Editing a nanobody against a YdhG-like protein

The target is a YdhG-like domain-containing protein from Bacteroidota: MAKTDFRDIDAYHSSFSGEPLNRMQAIRELVHRVAPEAQEVISYQIPAFKIGKQFFIYYSGFKQHLSLSHPWSEALLQAFEPELKNLKVSKAAIQFPHDQPLPLDFIERLLQFRKQEVAEKS

The starting binder is a nanobody, numbered sequentially along its chain rather than by an antibody scheme: QVQLVESGGGLVQAGGSLRLSCGASGTTDGISLMGWYRQASGKQRELVASILRDGSPRYADSVKGRFTISRDNAKNTVYLQMNSLKPEDTAVYYCKAYEIRRNTVNSYWGQGTQVTVSS

Predicted starting complex, target first:
Amino acid sequence: MAKTDFRDIDAYHSSFSGEPLNRMQAIRELVHRVAPEAQEVISYQIPAFKIGKQFFIYYSGFKQHLSLSHPWSEALLQAFEPELKNLKVSKAAIQFPHDQPLPLDFIERLLQFRKQEVAEKS
Amino acid sequence: QVQLVESGGGLVQAGGSLRLSCGASGTTDGISLMGWYRQASGKQRELVASILRDGSPRYADSVKGRFTISRDNAKNTVYLQMNSLKPEDTAVYYCKAYEIRRNTVNSYWGQGTQVTVSS
């Protein structure tokens, strides 16, 4: 097993402390509340959640931010344009700086949107 | 709960125009993004155009310059003006609305309306 291979999300979290860890714990709890049927996995060496065969969401911790990741649909990006305009957004990641409040209400709505998308694809 | 009712589909010759309408009824105060999707026979449903409450639109590349989406928030109605229609625009067109509230997101589909463009 390589030094950076994590067997599960608990192992991944054990390499963090303080606010980054607290934020990832909040995201993990929120995903389970929105999608209690989701299963935890490690994919690309970071935390992920699957619903059935589909990847629902990824998250990862960094020194200065938390990232949520998925290949975002155009509909999702358009629906949340007001919330996203002041965040770093790439093709597959949205960054949440640690030096700003974690917007859990927005993240919950984003996860609910993703849940609708997963349901529509089978 | 929200219900969507489409109208305006039909048969048209290539180069012609159609205007689709989709009215939303029920508890509509949380409706945010509205739009049109289409599904040609044997293909996956694809986004055609969508519009935010503030009127900001987005379009699929295949329809830019030919289709215009618009929205009347007072009537909770979205319109799709389809000009310069091509046979490849033939599909069932579905209206979709997203209800986005503080802690819930729901989406609603209409029943679909057939658009057939003959050559």

All structures and effects on binding described here are computed predictions, not laboratory measurements.

What happens when the starting binder receives p.Leu52Thr in CDR2 and p.Thr104Ser in CDR3? The variant is predicted to bind better, and it becomes the best design so far. Thr52 rests against the target's Gln78, as leucine did. Thr104 had no steady contact, whereas Ser104 forms a backbone hydrogen bond with the target's Gln112, as the binder's Val105 now does too. The loop may sit more snugly, but neither edit can be credited alone.

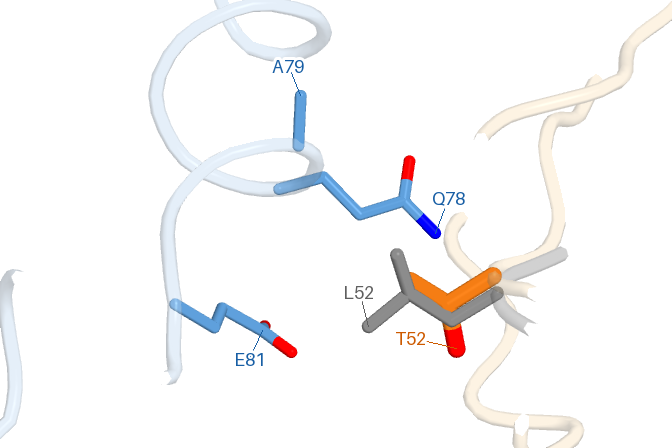
The p.Leu52Thr edit near target Gln78, Ala79 and Glu81, with the old side chain gray, the new one orange and target residues blue. Only one of the repeated predictions is pictured each time, with dashes for its possible hydrogen bonds; the discussion ignores those that don't recur across predictions.

How does the binder respond to p.Val105Gln in CDR3? Predicted binding is far worse, so valine stays. Val105 nestles among the target's Arg109, Gln112 and Phe113, with backbone hydrogen bonds to Gln112 and Gln116. With glutamine, the binder cannot be placed reliably. A longer, polar side chain probably suits this partly aromatic surface less well than a compact, nonpolar one.

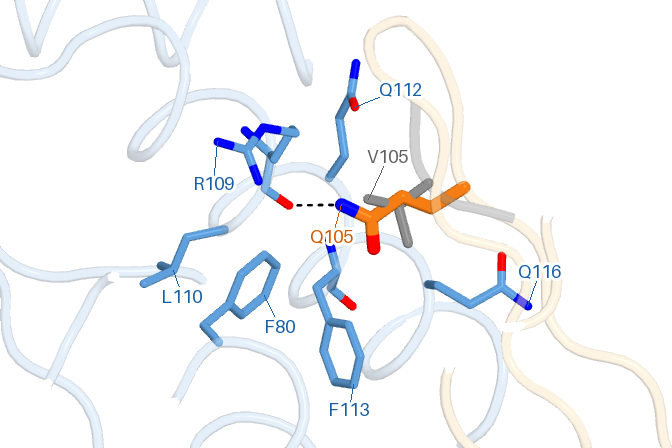
The p.Val105Gln edit with target residues including Arg109, Gln112, Phe113 and Gln116.

What about p.Lys96His, at the base of CDR3? This variant is predicted to bind much worse and is dropped. Lys96 forms a salt bridge with the target's Glu120, which histidine, shorter and mostly uncharged, hardly reaches. The binder also shifts: its Leu33 leaves the target's Ala79, and its Arg102 and Val105 lose contacts with the target's Arg109. The salt bridge may help hold the whole binder in position.

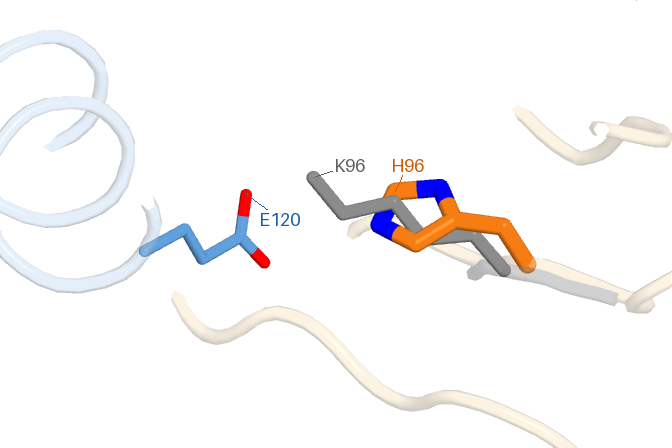
The p.Lys96His edit beside target Glu120.

Does p.Arg58Ser in CDR2 change the picture? Yes, the binder is predicted to bind far worse, and arginine is kept. Arg58 lies against the target's Gln78 and forms salt bridges with its Glu74 and Glu81. Serine only grazes Glu74 and Gln78, and seems to lack the reach and charge for this acidic patch.

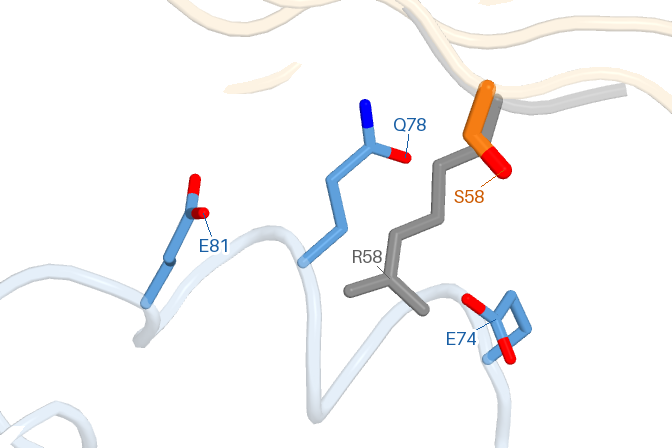
The p.Arg58Ser edit with target Glu74, Gln78 and Glu81.

What comes of p.Leu33Ile in CDR1? The variant is predicted to bind much worse and is set aside. Leu33 sits against the target's Ala75, Gln78 and Ala79, while the isoleucine variant has no dependable position on the target. The two residues are equal in size and similarly hydrophobic, so shape is the likely cause: isoleucine branches closer to the backbone.

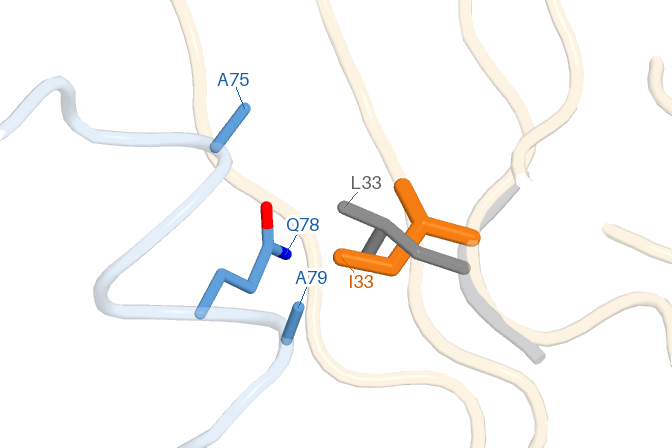
The p.Leu33Ile edit with target Ala75, Gln78 and Ala79.

How do p.Arg58Ser in CDR2 and p.Ser104Thr in CDR3 fare together? The pair is predicted to bind far worse, and neither edit is kept. Ser58 does lie against the target's Gln78 this time, but the salt bridges to Glu74 and Glu81 are gone. The restored Thr104 only brushes the target's Gln112, without the backbone hydrogen bond. Since p.Arg58Ser was very costly alone, this says little about position 104.

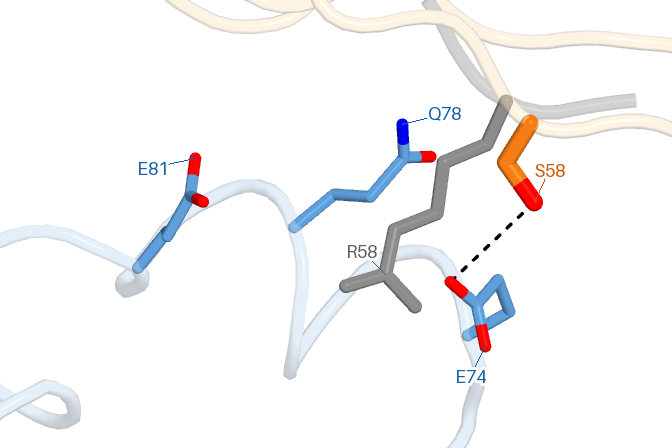
The p.Arg58Ser edit of this pair, with target Glu74, Gln78 and Glu81.

What does p.Ser107Arg do in CDR3? It yields a variant that is predicted to bind worse, so serine remains. Ser107 hydrogen bonds to the target's Gln116 and Glu120. Arginine lies along Glu120 and forms a salt bridge with it, but gives up the hydrogen bond to Gln116, and the binder's framework residue Trp109 no longer rests on Glu120. The new charge pair apparently does not repay those losses.

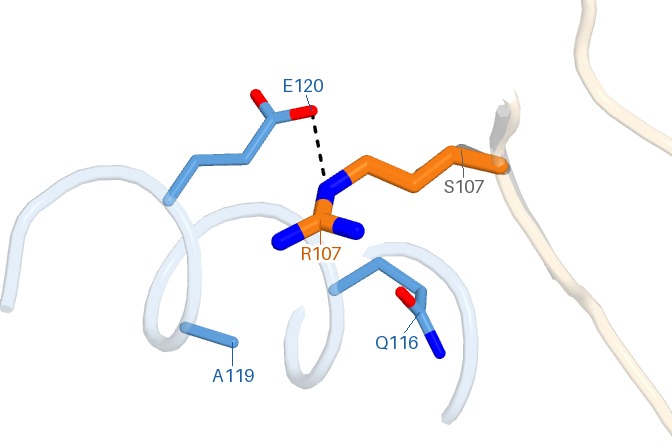
The p.Ser107Arg edit with target Gln116, Ala119 and Glu120.

What follows from combining p.Thr52Asp in CDR2 with p.Arg102Glu in CDR3? Binding is predicted to be far worse, and both are discarded. Thr52 had touched the target's Gln78, and Arg102 had a salt bridge to the target's Asp105 and a backbone hydrogen bond to its Arg109. The variant cannot be positioned with any certainty. New negative charges near the target's Glu81 and Asp105 could be repelled, though either edit might be responsible.

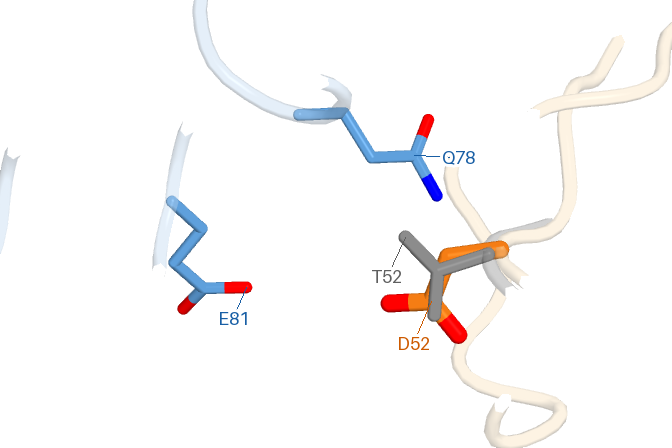
The p.Thr52Asp edit with target Gln78 and Glu81.

And if CDR2 takes p.Ser50Lys and p.Thr52Lys? This variant is predicted to bind much worse and is not carried forward. Ser50 hydrogen bonds to the target's Gln78, including through a backbone atom, and Thr52 leans on the same residue. With the lysines, no trustworthy arrangement emerges. Despite the acidic target residues nearby, one or both long side chains may crowd Gln78.

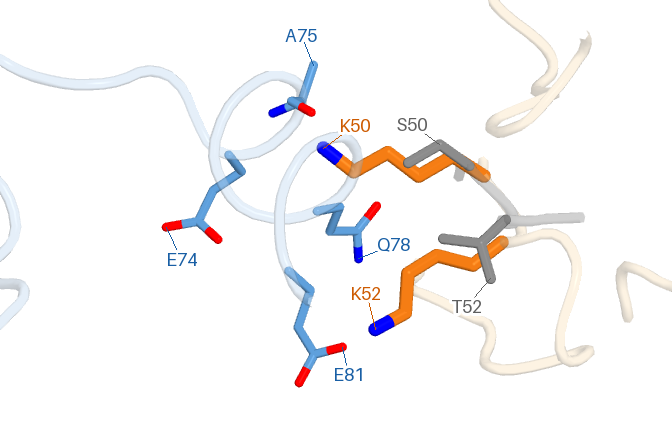
The p.Ser50Lys and p.Thr52Lys edits with target Glu74, Ala75, Gln78 and Glu81.

Where do p.Ser50Pro in CDR2 and p.Ser104Gly in CDR3 lead? They lead to far worse predicted binding, and both serines stay. The serines had hydrogen bonds to the target's Gln78 and Gln112 respectively, whereas the variant's placement is uncertain. Proline has neither a hydroxyl nor a backbone NH to donate, and glycine may loosen the loop, but the two effects cannot be separated.

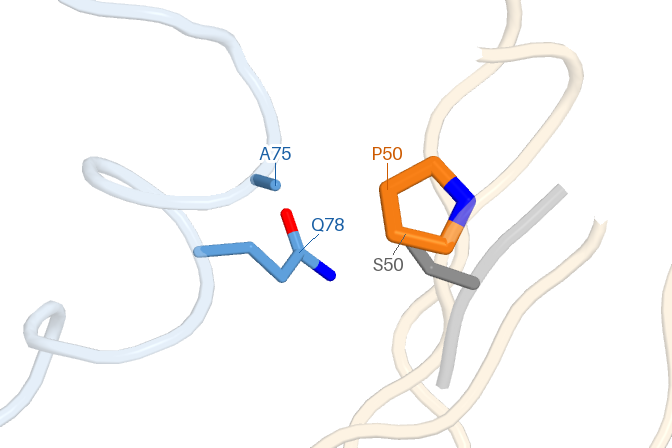
The p.Ser50Pro edit with target Ala75 and Gln78.

What results when p.Leu33Ile in CDR1 is paired with p.Arg58Ser in CDR2? The combination is predicted to bind far worse and is dropped. Leu33 and Arg58 both meet the target's Gln78 and residues around it, and without them the binder finds no convincing position. Each edit was very costly alone, and neither appears to compensate for the other.

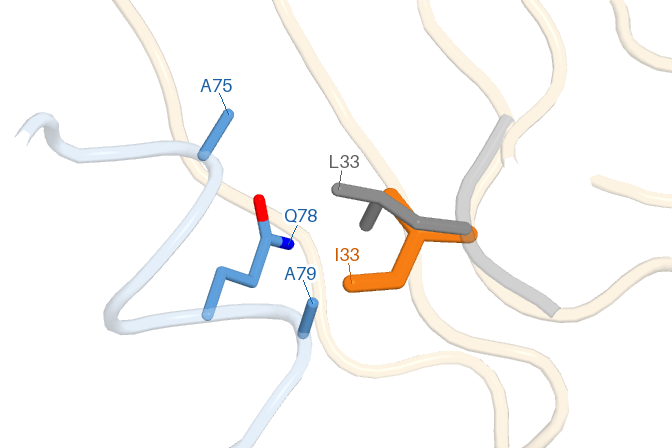
The p.Leu33Ile edit, with the variant laid onto the earlier design's pose, beside target Ala75, Gln78 and Ala79.

What is the effect of p.Asn103His in CDR3? The variant is predicted to bind far better and takes over as the best design so far. Asn103 had a backbone hydrogen bond with the target's Gln112. Histidine retains it and also reaches the target's Glu108, lying against it and hydrogen bonding to it.

The rest of the interface adjusts too. The binder's Tyr98, Ile100 and Ser107 gain close contact with the target's Ala75, Phe113 and Gln116 respectively. Meanwhile its Leu33 leaves the target's Ala79, and its Arg102 and Val105 lose contacts with the target's Arg109. The gain may reflect both the ring's pairing with an acidic side chain and this resettling.

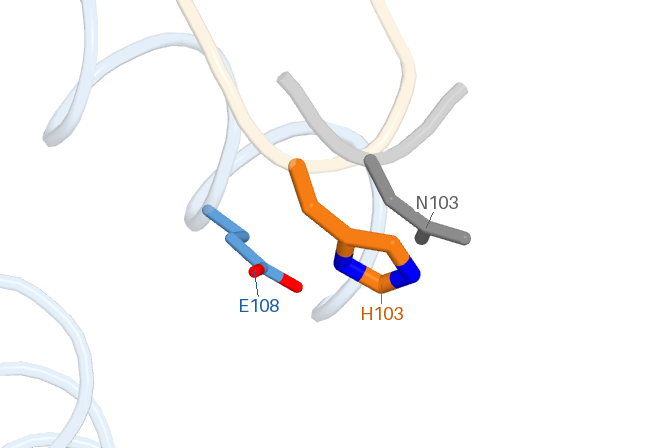
The p.Asn103His edit beside target Glu108.

With His103 in place, how does p.Thr52Ser in CDR2 fare? It is predicted to bind worse, so threonine is retained. Serine lacks threonine's methyl group and makes only faint contact with the target's Gln78. The binder's Arg102 and Val105 regain the target's Arg109, but the Tyr98 contact with target Ala75, the Ile100 contact with target Phe113 and the His103 backbone bond to target Gln112 all disappear. The methyl group seems to help seat the binder.

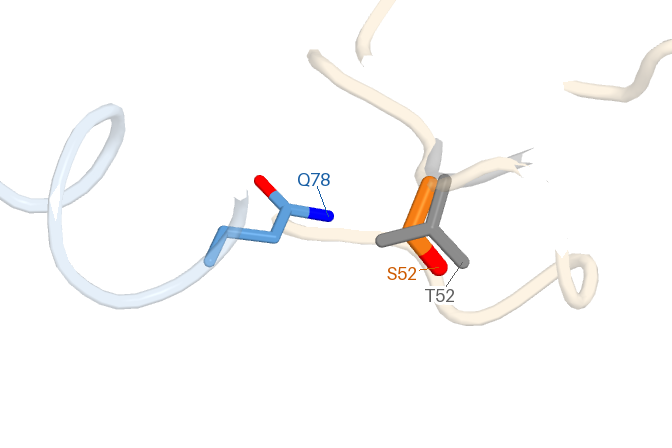
The p.Thr52Ser edit beside target Gln78.

What does the binder make of p.Ile100Tyr in CDR3? Predicted binding becomes much worse, and isoleucine stays. Ile100 fits against the target's Phe80 and Phe113, whereas the tyrosine variant yields no reliable complex. A bulky ring with a polar tip may be too much for this hydrophobic spot.

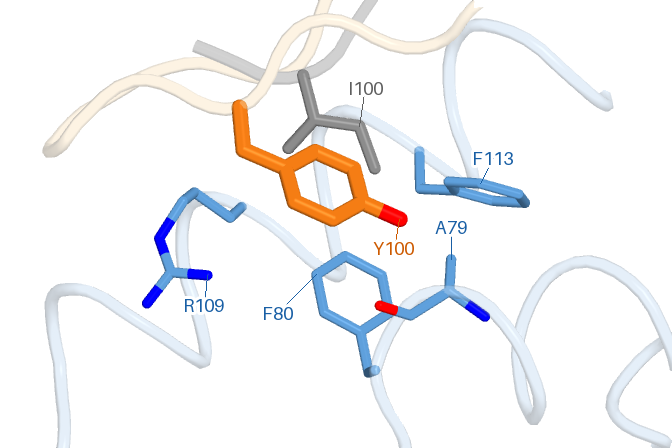
The p.Ile100Tyr edit with target Ala79, Phe80, Arg109 and Phe113.

What happens with p.Ser107Glu in CDR3? This variant is predicted to bind far worse and is discarded. Ser107 lies against the target's Gln116 and hydrogen bonds to it and to Glu120. With glutamate, the binder's position is unresolved, plausibly because the new negative charge faces the target's Glu117 and Glu120.

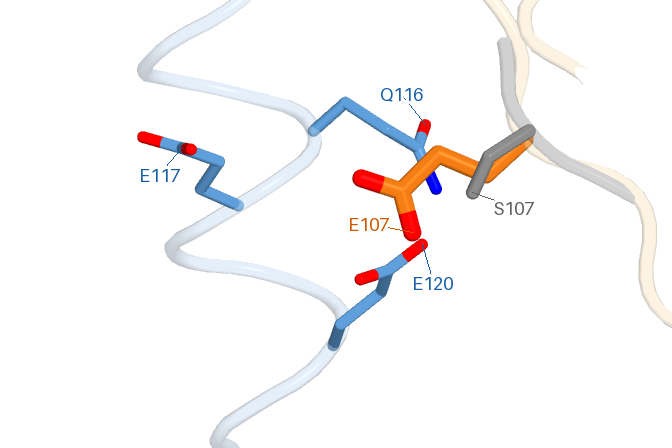
The p.Ser107Glu edit, with the variant laid onto the earlier design's pose, beside target Gln116, Glu117 and Glu120.

How about p.Ser107Phe at the same position? The variant is predicted to bind better, making it the best design so far. Phenylalanine cannot make serine's hydrogen bonds, but its ring spreads across the target's Phe113, Gln116, Glu117 and Glu120. The binder's Val105 gains close contact and a backbone hydrogen bond with target Gln116, and its Trp109 hydrogen bonds to target Glu120. The binder's His103 loses its close fit against target Glu108 and its backbone bond to target Gln112. Covering this stretch of helix seems worth the trade, since even charged side chains have nonpolar stems for a ring to rest on.

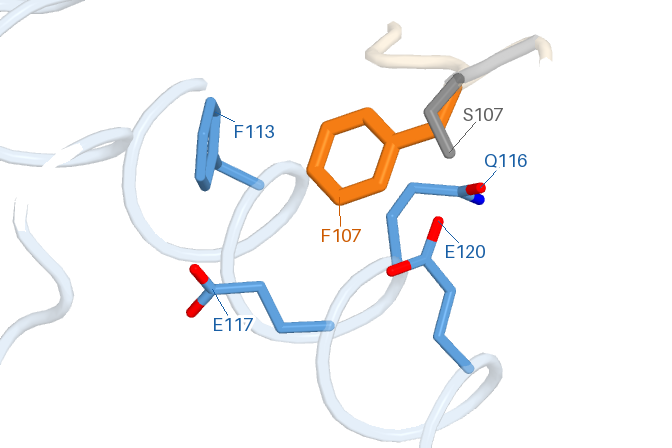
The p.Ser107Phe edit with target Phe113, Gln116, Glu117 and Glu120.

Does p.Arg58Lys in CDR2 make a difference? The variant is predicted to bind about as well, and arginine remains. Lysine keeps the contact with the target's Gln78 but shows neither of arginine's salt bridges to Glu74 and Glu81. Those bridges therefore seem dispensable. Given how serine fared, what matters may be length, a positive charge near the acidic patch, or both.

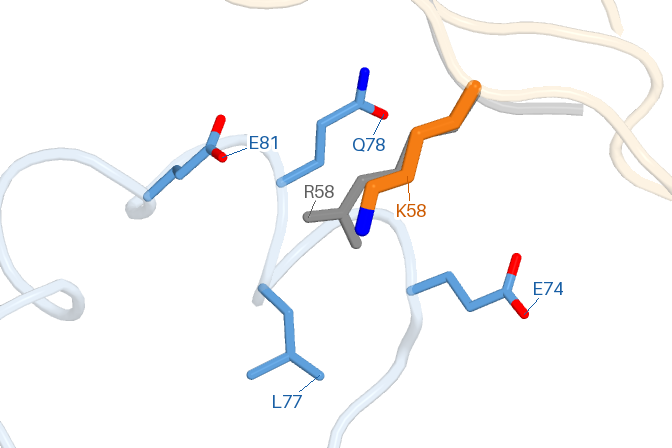
The p.Arg58Lys edit with target Glu74, Leu77, Gln78 and Glu81.

What does p.Phe107Asn bring to CDR3? The variant is predicted to bind far worse, so phenylalanine stays. Asparagine touches the target's Gln116 and hydrogen bonds to its Glu120, but no longer covers Phe113 or Glu117. The binder's Arg102 and His103 recover contacts with target Arg109 and Glu108, while its Tyr98, Ile100 and Val105 lose their close fit with target Ala75, Phe113 and Gln116 respectively. A small polar group appears to be a poor substitute for the ring's broad coverage.

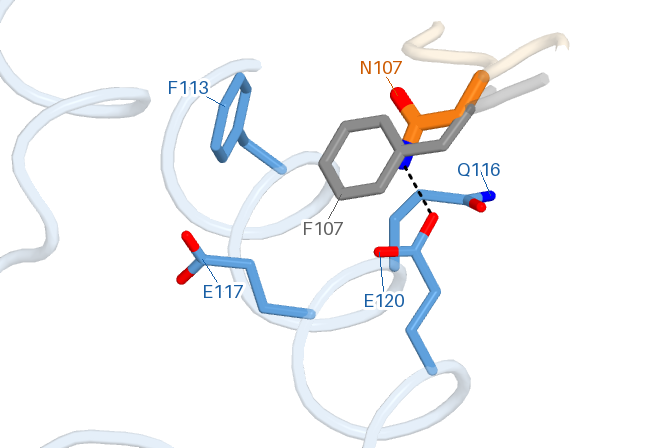
The p.Phe107Asn edit with target Phe113, Gln116, Glu117 and Glu120.

The best design overall carries p.Leu52Thr, p.Asn103His, p.Thr104Ser and p.Ser107Phe. It has a confidently modelled interface and is predicted to bind far better than the starting nanobody.

Its sequence is: QVQLVESGGGLVQAGGSLRLSCGASGTTDGISLMGWYRQASGKQRELVASITRDGSPRYADSVKGRFTISRDNAKNTVYLQMNSLKPEDTAVYYCKAYEIRRHSVNFYWGQGTQVTVSS

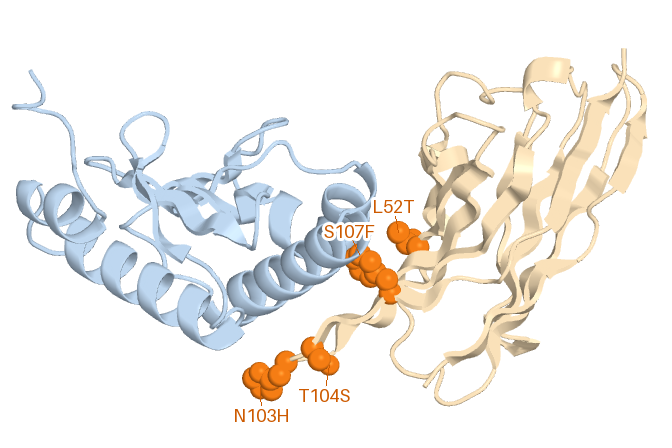
The whole final complex, with the target pale blue, the binder pale orange and the side chains that differ from the start as orange spheres.

What, then, does this target want from a binder? The predictions favor a close fit to its helical surface, especially around its Gln78 and Phe113. Near the target's Gln78, they favor binder leucine at 33, threonine at 52 and a long, positive side chain at 58, with Ser50 and Ser56 supplying hydrogen bonds. Around the target's Phe113, they favor compact hydrophobic binder residues at 100 and 105 and phenylalanine at 107, alongside Tyr98. At the acidic edges, the preferred design pairs binder Lys96 and Trp109 with target Glu120, binder Arg102 with target Asp105, and binder His103 with target Glu108.

The predictions argue against shortening the binder's side chains at 58 and 96 to serine and histidine, putting isoleucine at 33 or serine at 52, and placing tyrosine at 100 or glutamine at 105. At 107, charged or small polar residues are less favored than the aromatic ring. Lysine or proline at 50, charges at 52, glutamate at 102 and glycine at 104 also look risky, though they were tried only in pairs.